A methionine at the end of a helix in the target, the bacterial ribonuclease VapC, lies against tryptophan, phenylalanine and isoleucine side chains of the starting design. This 63-residue minibinder uses its second and third helices to cover the surrounding site, a largely nonpolar patch bordered by charged residues. All structures and binding outcomes described here are computed, not measured.

Target sequence: MGALVDVNVLVALMHARHVHSARAVRWLAGHDEPGAIAVCRVSQMGALRILTHPSAMKEEVKSASEFWDGWQRLIEDDRFALVGEPAGLESAWRTLTAALPKGKPAETDCYLAAFAIAGKHSLVSFDQGLRRFAGLELVTPL

Starting binder sequence: MDFKNITFEEFKKFVEEEIPKFKTFDEALQYFIETAKKENSWQFFIYLARANSKILKHKFPGQ

Predicted complex (target, then binder):
């Protein structure tokens, strides 16, 4: 199964001035196989949000049209695959969110972890805190 | 070269011509990331992410 990227890794792959752009691109270079990099809709949507948000991007903010052009150029690389929700996603997601401390929401992190667990992906993230999710295979780009 | 309107074929040619300057994958990668920044070329960076294994890393075997 492909390695599932979270929102921030996908942004780092699409934004040269991201603090982790070199780590993300170096990690990507270790993968040659078709479909090796999995992207779900939530990560794509998050990248669209961040890359078009002036607060995050300052002078490098993209229009929605510019985002879709860059996205199209990226996915012409057959290593990338946009993947649909696996069977068992909601059940895993409910379990992970139910274990969250009251008043400390992490529903998107739980969604991506659940997607990875149910779909048998590793999850690729810069966030070491995701190790807290039982059953998750976390990969952190060096 | 017009980095803001660079095609993928022009990108590949540029990278392949510059690669002999570098001894390691990491050195070359850093140079091309800085090129994307200096030229303010989002297209160049997207192509770099797209091509980094087959065009770039494979030129530095054993790394």
């Amino acid at each position: 199964m492909g390695a599932l990227v979270d929102v921030n890794v996908l942004v780092a792959l699409m934004h040269a001035r991201h603090v982790h752009s070199a780590r993300a691109v170096r990690w990507l270079a270790g993968h040659d196989e078709p479909g090796a990099i999995a992207v779900c809709r939530v990560s794509q949507m998050g990248a669209l949000r961040i890359l078009t948000h002036p607060s995050a991007m300052k002078e490098e903010v993209k229009s929605a049209s510019e985002f879709w052009d860059g996205w199209q150029r990226l996915i012409e690389d057959d290593r990338f695959a946009l993947v649909g929700e696996p069977a068992g996603l909601e059940s895993a997601w409910r379990t992970l969110t139910a274990a969250l401390p009251k008043g400390k929401p992490a529903e998107t992190d739980c969604y991506l972890a659940a997607f990875a667990i149910a779909g048998k992906h590793s999850l690729v993230s810069f966030d070491q805190g995701l190790r807290r999710f039982a059953g998750l295979e976390l990969v952190t780009p060096l | 070269m017009d980095f803001k309107n660079i095609t993928f074929e022009e990108f590949k040619k540029f990278v392949e011509e510059e690669i002999p300057k570098f001894k390691t994958f990491d050195e070359a990668l850093q140079y091309f990331i800085e090129t994307a920044k200096k030229e303010n070329s989002w297209q160049f960076f997207i192509y770099l992410a797209r091509a980094n294994s087959k065009i770039l890393k494979h030129k530095f075997p054993g790394q």

The first variant combines the binder mutations A36D and R50F. Ala36 only grazes target Ala16, whereas Arg50 forms a salt bridge with target Glu76 and contacts Asp77 and Arg79. The prediction for the pair is a large loss of binding. No reliable complex emerges, and either the lost salt bridge or the new carboxylate could be responsible.

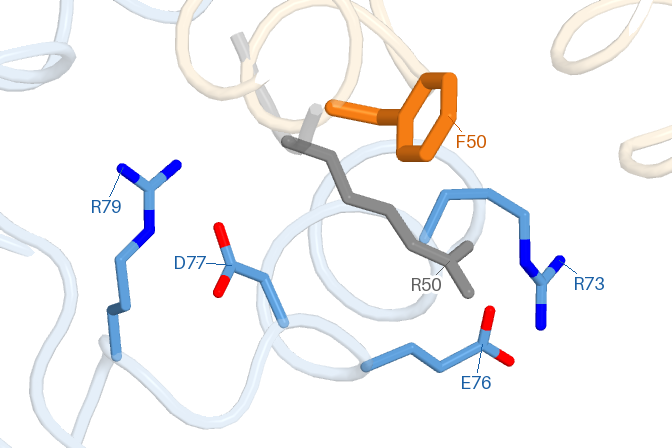
R50F is laid onto the earlier design's pose beside target Arg73, Glu76, Asp77 and Arg79, with the old side chain gray, the new one orange and target residues blue. Dashes in these pictures mark polar contacts in a single prediction; the discussion ignores those that don't recur across predictions.

D26Y and K37T both alter the second helix, where Asp26 pairs with target Arg26 and Lys37 rests against target Ala16 and Arg17. For this variant, binding is expected to deteriorate sharply. Its placement is uncertain; removing a charge pair and shortening the lysine may both contribute.

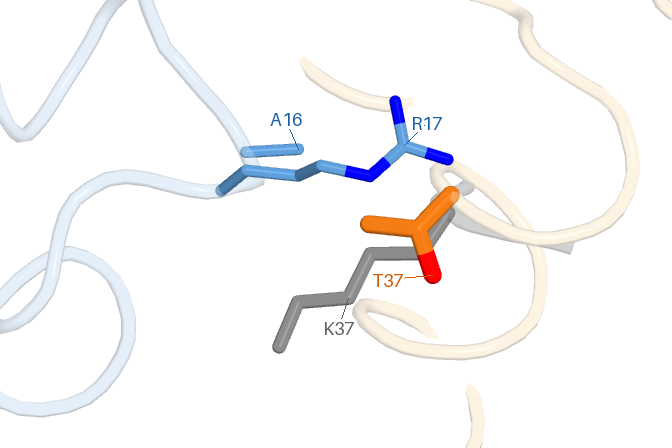
K37T is shown with target Ala16 and Arg17.

A49Q and K54Q lie in the third helix. Ala49 makes only a backbone hydrogen bond to target Arg79, and Lys54 scarcely reaches target Asp32. Predicted recognition of the target is better, and both mutations are carried forward. Gln49 keeps the hydrogen bond and extends to target Leu13, Val25 and Leu74, while Gln54 has no lasting contact. Filling space at position 49 is the likelier explanation, although the pair does not isolate it and binder Lys57 also gains a salt bridge to target Asp32.

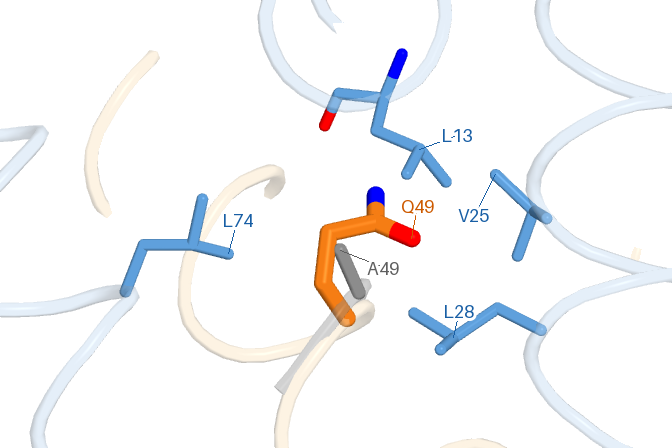
A49Q is shown among target Leu13, Val25, Leu28 and Leu74.

F45L replaces a ring that lies against target residues Leu13 to Ala16 and Val25. Compared with the best design so far, modelled binding is much weaker. Leucine reaches the same residues, so its partners do not explain the loss; it may fill the space less completely than the broad ring.

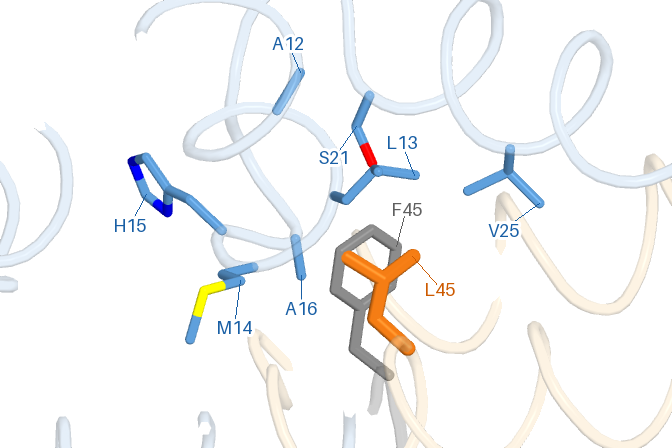
F45L is shown against target Ala12 to Ala16, Ser21 and Val25.

A36F enlarges the alanine that brushes target Ala16. The computed verdict is greatly reduced binding. The variant has no dependable pose, perhaps because a ring here crowds the target loop or the binder's own helices.

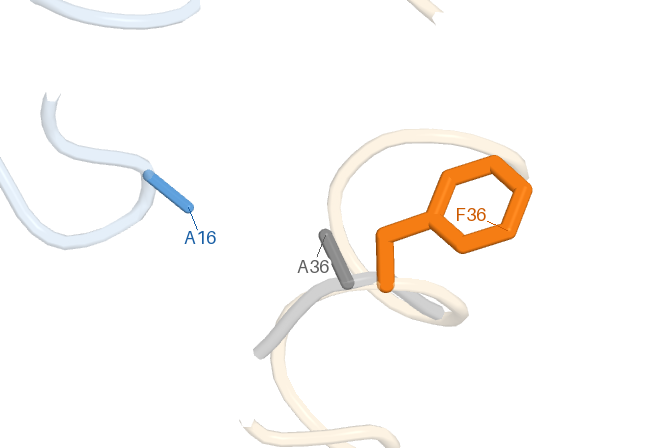
A36F is shown next to target Ala16.

F45E puts a carboxylate where the phenyl ring meets target Leu13, Met14, Val25 and their neighbours. The mutation is predicted to make the design bind far worse. No convincing complex results, plausibly because burying a charge against this mostly nonpolar surface is costly.

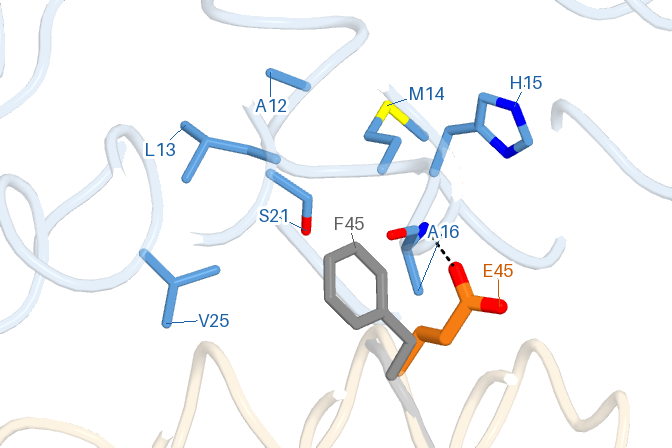
F45E is shown with target Ala12 to Ala16, Ser21 and Val25.

K37H is paired with L56M. Lys37 lies along target Ala16 and Arg17, close to the arginine's like charge, and Leu56 touches target Ala29. The computational call is a loss of binding. His37 retains the Arg17 contacts but not Ala16, while Met56 still meets Ala29. The cost may lie in poorer coverage of the loop, or in the hydrogen bond that binder Asn52 loses to the Ala29 backbone.

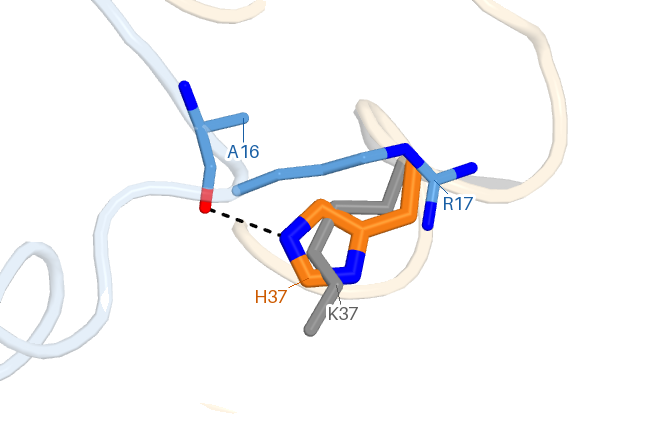
K37H is shown beside target Ala16 and Arg17.

Q49N shortens the glutamine that reaches target Leu13, Val25 and Leu74. For this variant, predicted binding stays about the same, and Gln49 is retained. Asn49 exchanges that packing for contact with target Leu28 and a hydrogen bond to the Leu13 backbone, suggesting that either amide can find useful partners here.

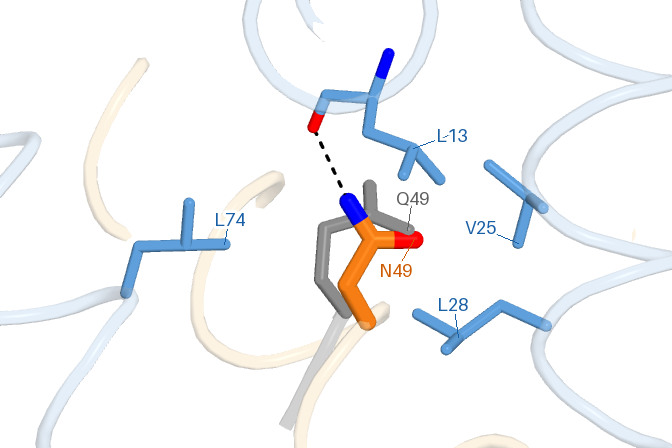
Q49N is shown with target Leu13, Val25, Leu28 and Leu74.

W42F replaces a tryptophan that hydrogen-bonds to the backbone of target Met14 and lies against Met14, Lys62, Glu66, Phe67 and Gly70. Modelled recognition of the target is better, and this becomes the best design so far. Phe42 keeps only the packing with Met14, Lys62 and Gly70, while binder Arg50 gains a hydrogen bond to the backbone of target Arg73. The smaller ring may let the helix settle more comfortably, though the contacts alone do not establish this.

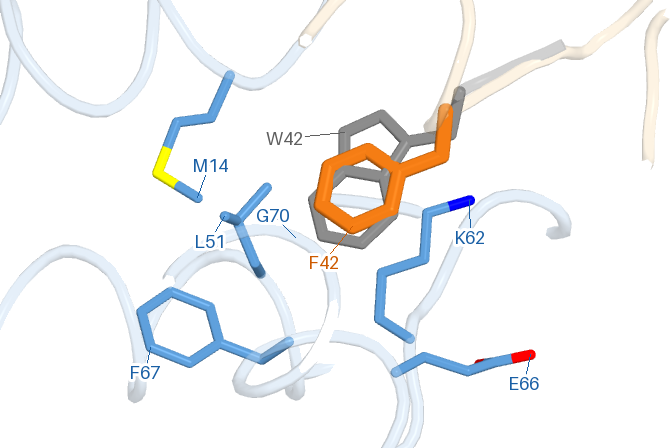
W42F is shown among target Met14, Leu51, Lys62, Glu66, Phe67 and Gly70.

Q49A restores the original alanine in place of a glutamine that now touches target Leu13 and Leu74 and hydrogen-bonds to the Leu13 backbone. Against the best design so far, computed binding is far weaker. Ala49 keeps only the backbone hydrogen bond to target Arg79. This reversal isolates the glutamine's value and supports the inference that it drove the earlier gain.

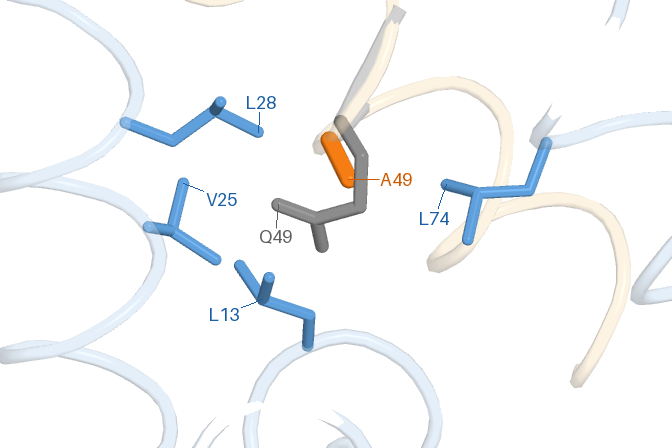
Q49A is shown with target Leu13, Val25, Leu28 and Leu74.

N52Y and L56V change two residues that meet target Ala29. Asn52 also touches target Val25 and Leu28 and hydrogen-bonds to the Val25 backbone and Arg79. The predicted verdict is reduced binding. Tyr52 and Val56 hardly reach the target; the tyrosine may be too bulky to fit, the valine too short, or both.

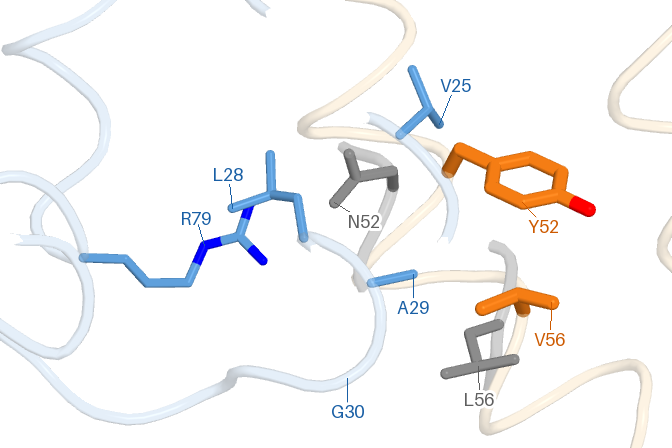
N52Y and L56V are shown near target Val25, Leu28, Ala29, Gly30 and Arg79.

F42E and F45I remove both rings that flank target Met14. Together they are expected to make the design bind much worse. Glu42 gains a salt bridge with target Lys62 and hydrogen bonds to His15 and Ala16, but Ile45 reaches only target Ala16 and Val25. Neither covers Met14, and the new polar contacts apparently cannot replace the lost nonpolar burial.

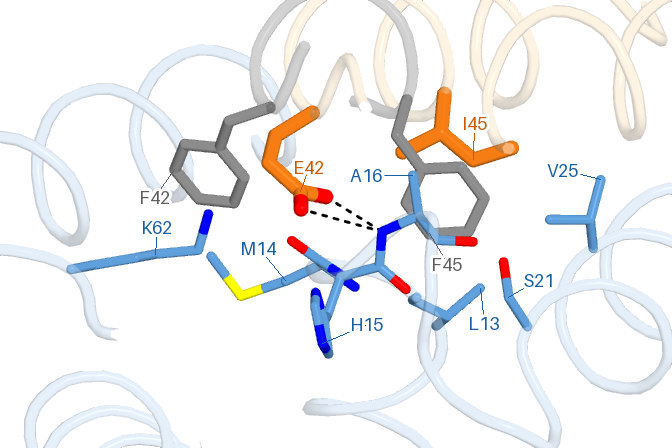
F42E and F45I are shown with target Leu13 to Ala16, Ser21, Val25 and Lys62.

R50K and S53N come next. Arg50 pairs with target Glu76 and bonds to the Arg73 backbone, while Ser53 touches target Ala29. The computed call is essentially no change in binding, and neither mutation is kept. Lys50 preserves the salt bridge without the backbone bond, and Asn53 adds contact with target Arg79 and a hydrogen bond to Asp32. A positive charge may suffice at position 50, unless Asn53 is masking a cost.

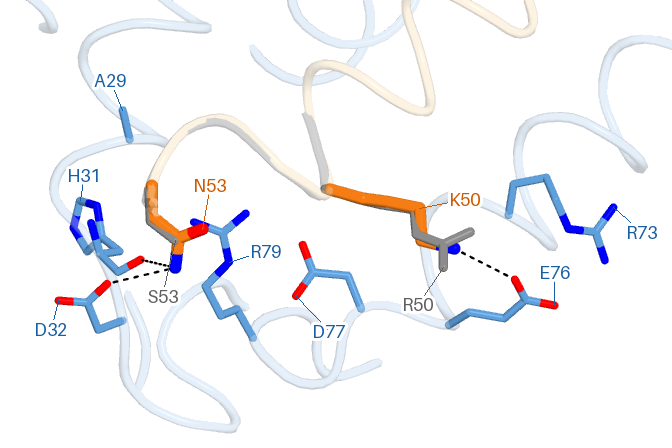
R50K and S53N are shown with target residues including Ala29, Asp32, Arg73, Glu76 and Arg79.

Q43H and R50Y alter the glutamine resting on target Arg73 and the arginine paired with target Glu76. For this variant, modelled binding deteriorates severely. The binder cannot be placed with confidence. Losing the positive charge is a plausible cause, but the histidine cannot be excluded.

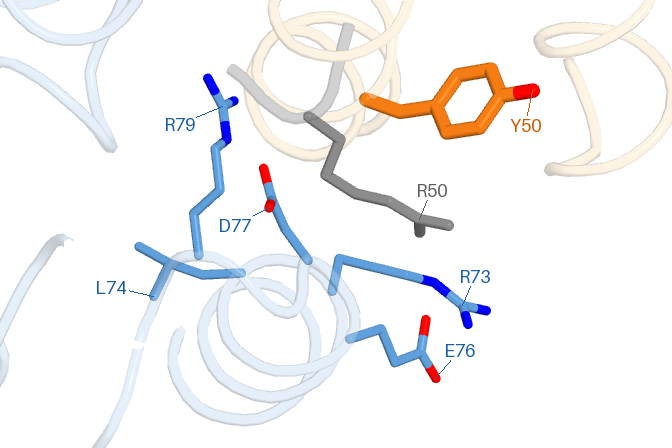
R50Y is shown beside target Arg73, Leu74, Glu76, Asp77 and Arg79.

F45K and I46A change adjacent hydrophobic residues: Phe45 covers target Leu13 to Ala16 and Val25, and Ile46 meets target Met14, Arg73 and Leu74. Predicted recognition is far poorer. Lys45 finds hydrogen bonds to target Ser21 and the Ala12 backbone, while Ala46 merely skims Arg73. Again Met14 loses packing from both positions, which probably outweighs the polar gains.

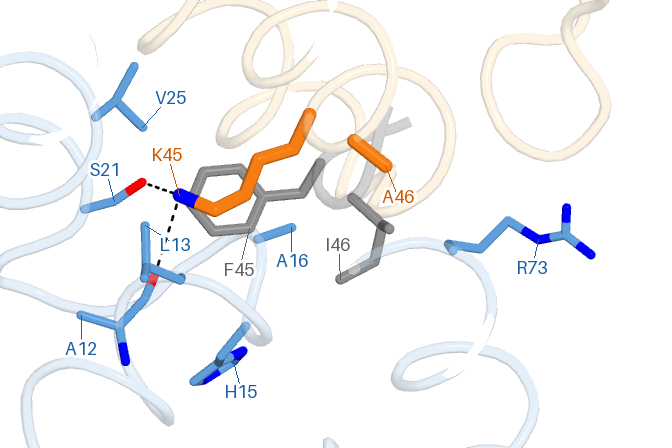
F45K and I46A are shown with target residues including Ala12, Leu13, His15, Ser21 and Arg73.

R50N and N52H replace the partner of target Glu76 and the amide that links target Val25 and Arg79. Relative to the best design so far, predicted binding is much weaker. Asn50 hydrogen-bonds to target Arg73 but forms no salt bridge, and His52 touches target Leu28 and Ala29 without the former hydrogen bonds. Either loss could contribute.

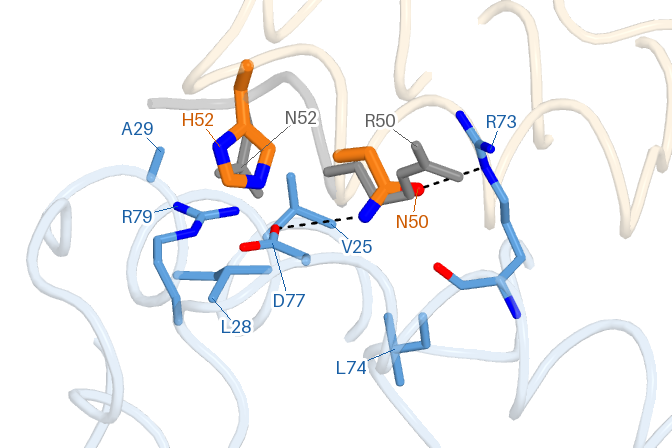
R50N and N52H are shown with target residues including Val25, Leu28, Ala29, Arg73 and Arg79.

N52S alone shortens that asparagine, which sits against target Val25, Leu28 and Ala29. The modelled verdict is roughly unchanged binding, so Asn52 stays. Ser52 keeps the Ala29 contact and the hydrogen bond to target Arg79, a bond that both tyrosine and histidine lack. This suggests that a small polar residue is enough and that the bond to Val25 is dispensable.

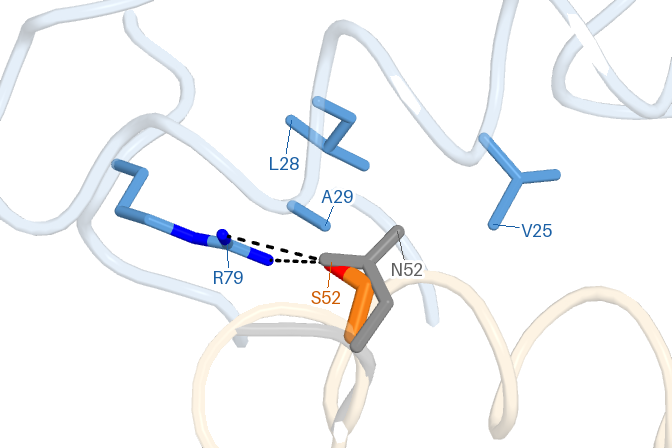
N52S is shown among target Val25, Leu28, Ala29 and Arg79.

The best design overall carries W42F, A49Q and K54Q. It has a confidently modelled interface and is predicted to bind far better than the starting design.

Final binder sequence: MDFKNITFEEFKKFVEEEIPKFKTFDEALQYFIETAKKENSFQFFIYLQRANSQILKHKFPGQ

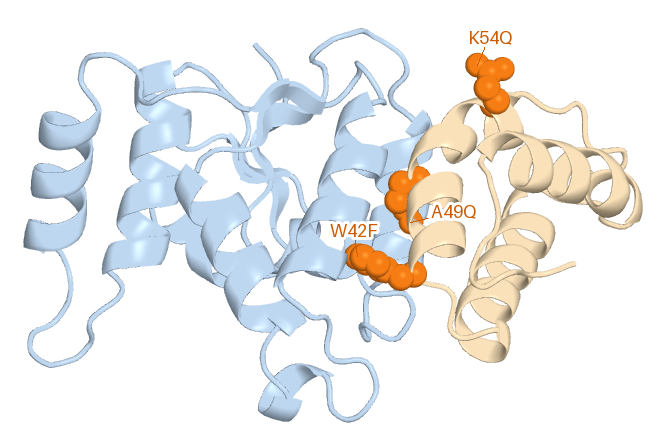
The final complex is shown with the target pale blue, the binder pale orange and the side chains changed by W42F, A49Q and K54Q as orange spheres.

The predictions favor a binder whose third helix covers target Met14 and its neighbours with Phe42, Phe45 and Ile46. Shape matters as well as hydrophobicity, since phenylalanine is preferred to tryptophan at position 42 and strongly preferred to leucine at 45. Binder position 49 calls for an amide, glutamine or asparagine, that reaches target Leu13, and position 52 suits a small polar side chain that hydrogen-bonds to target Arg79.

At the rim, where the evidence comes from paired mutations, the predictions favor a positive residue at binder position 50 facing target Glu76, Asp26 opposite target Arg26, and Lys37 along target Ala16 and Arg17. They argue against a bulky residue at binder position 36, alanine at 49, probably rings at 50 and 52, and trading the nonpolar cover of Met14 for charged side chains, even when these form new hydrogen bonds.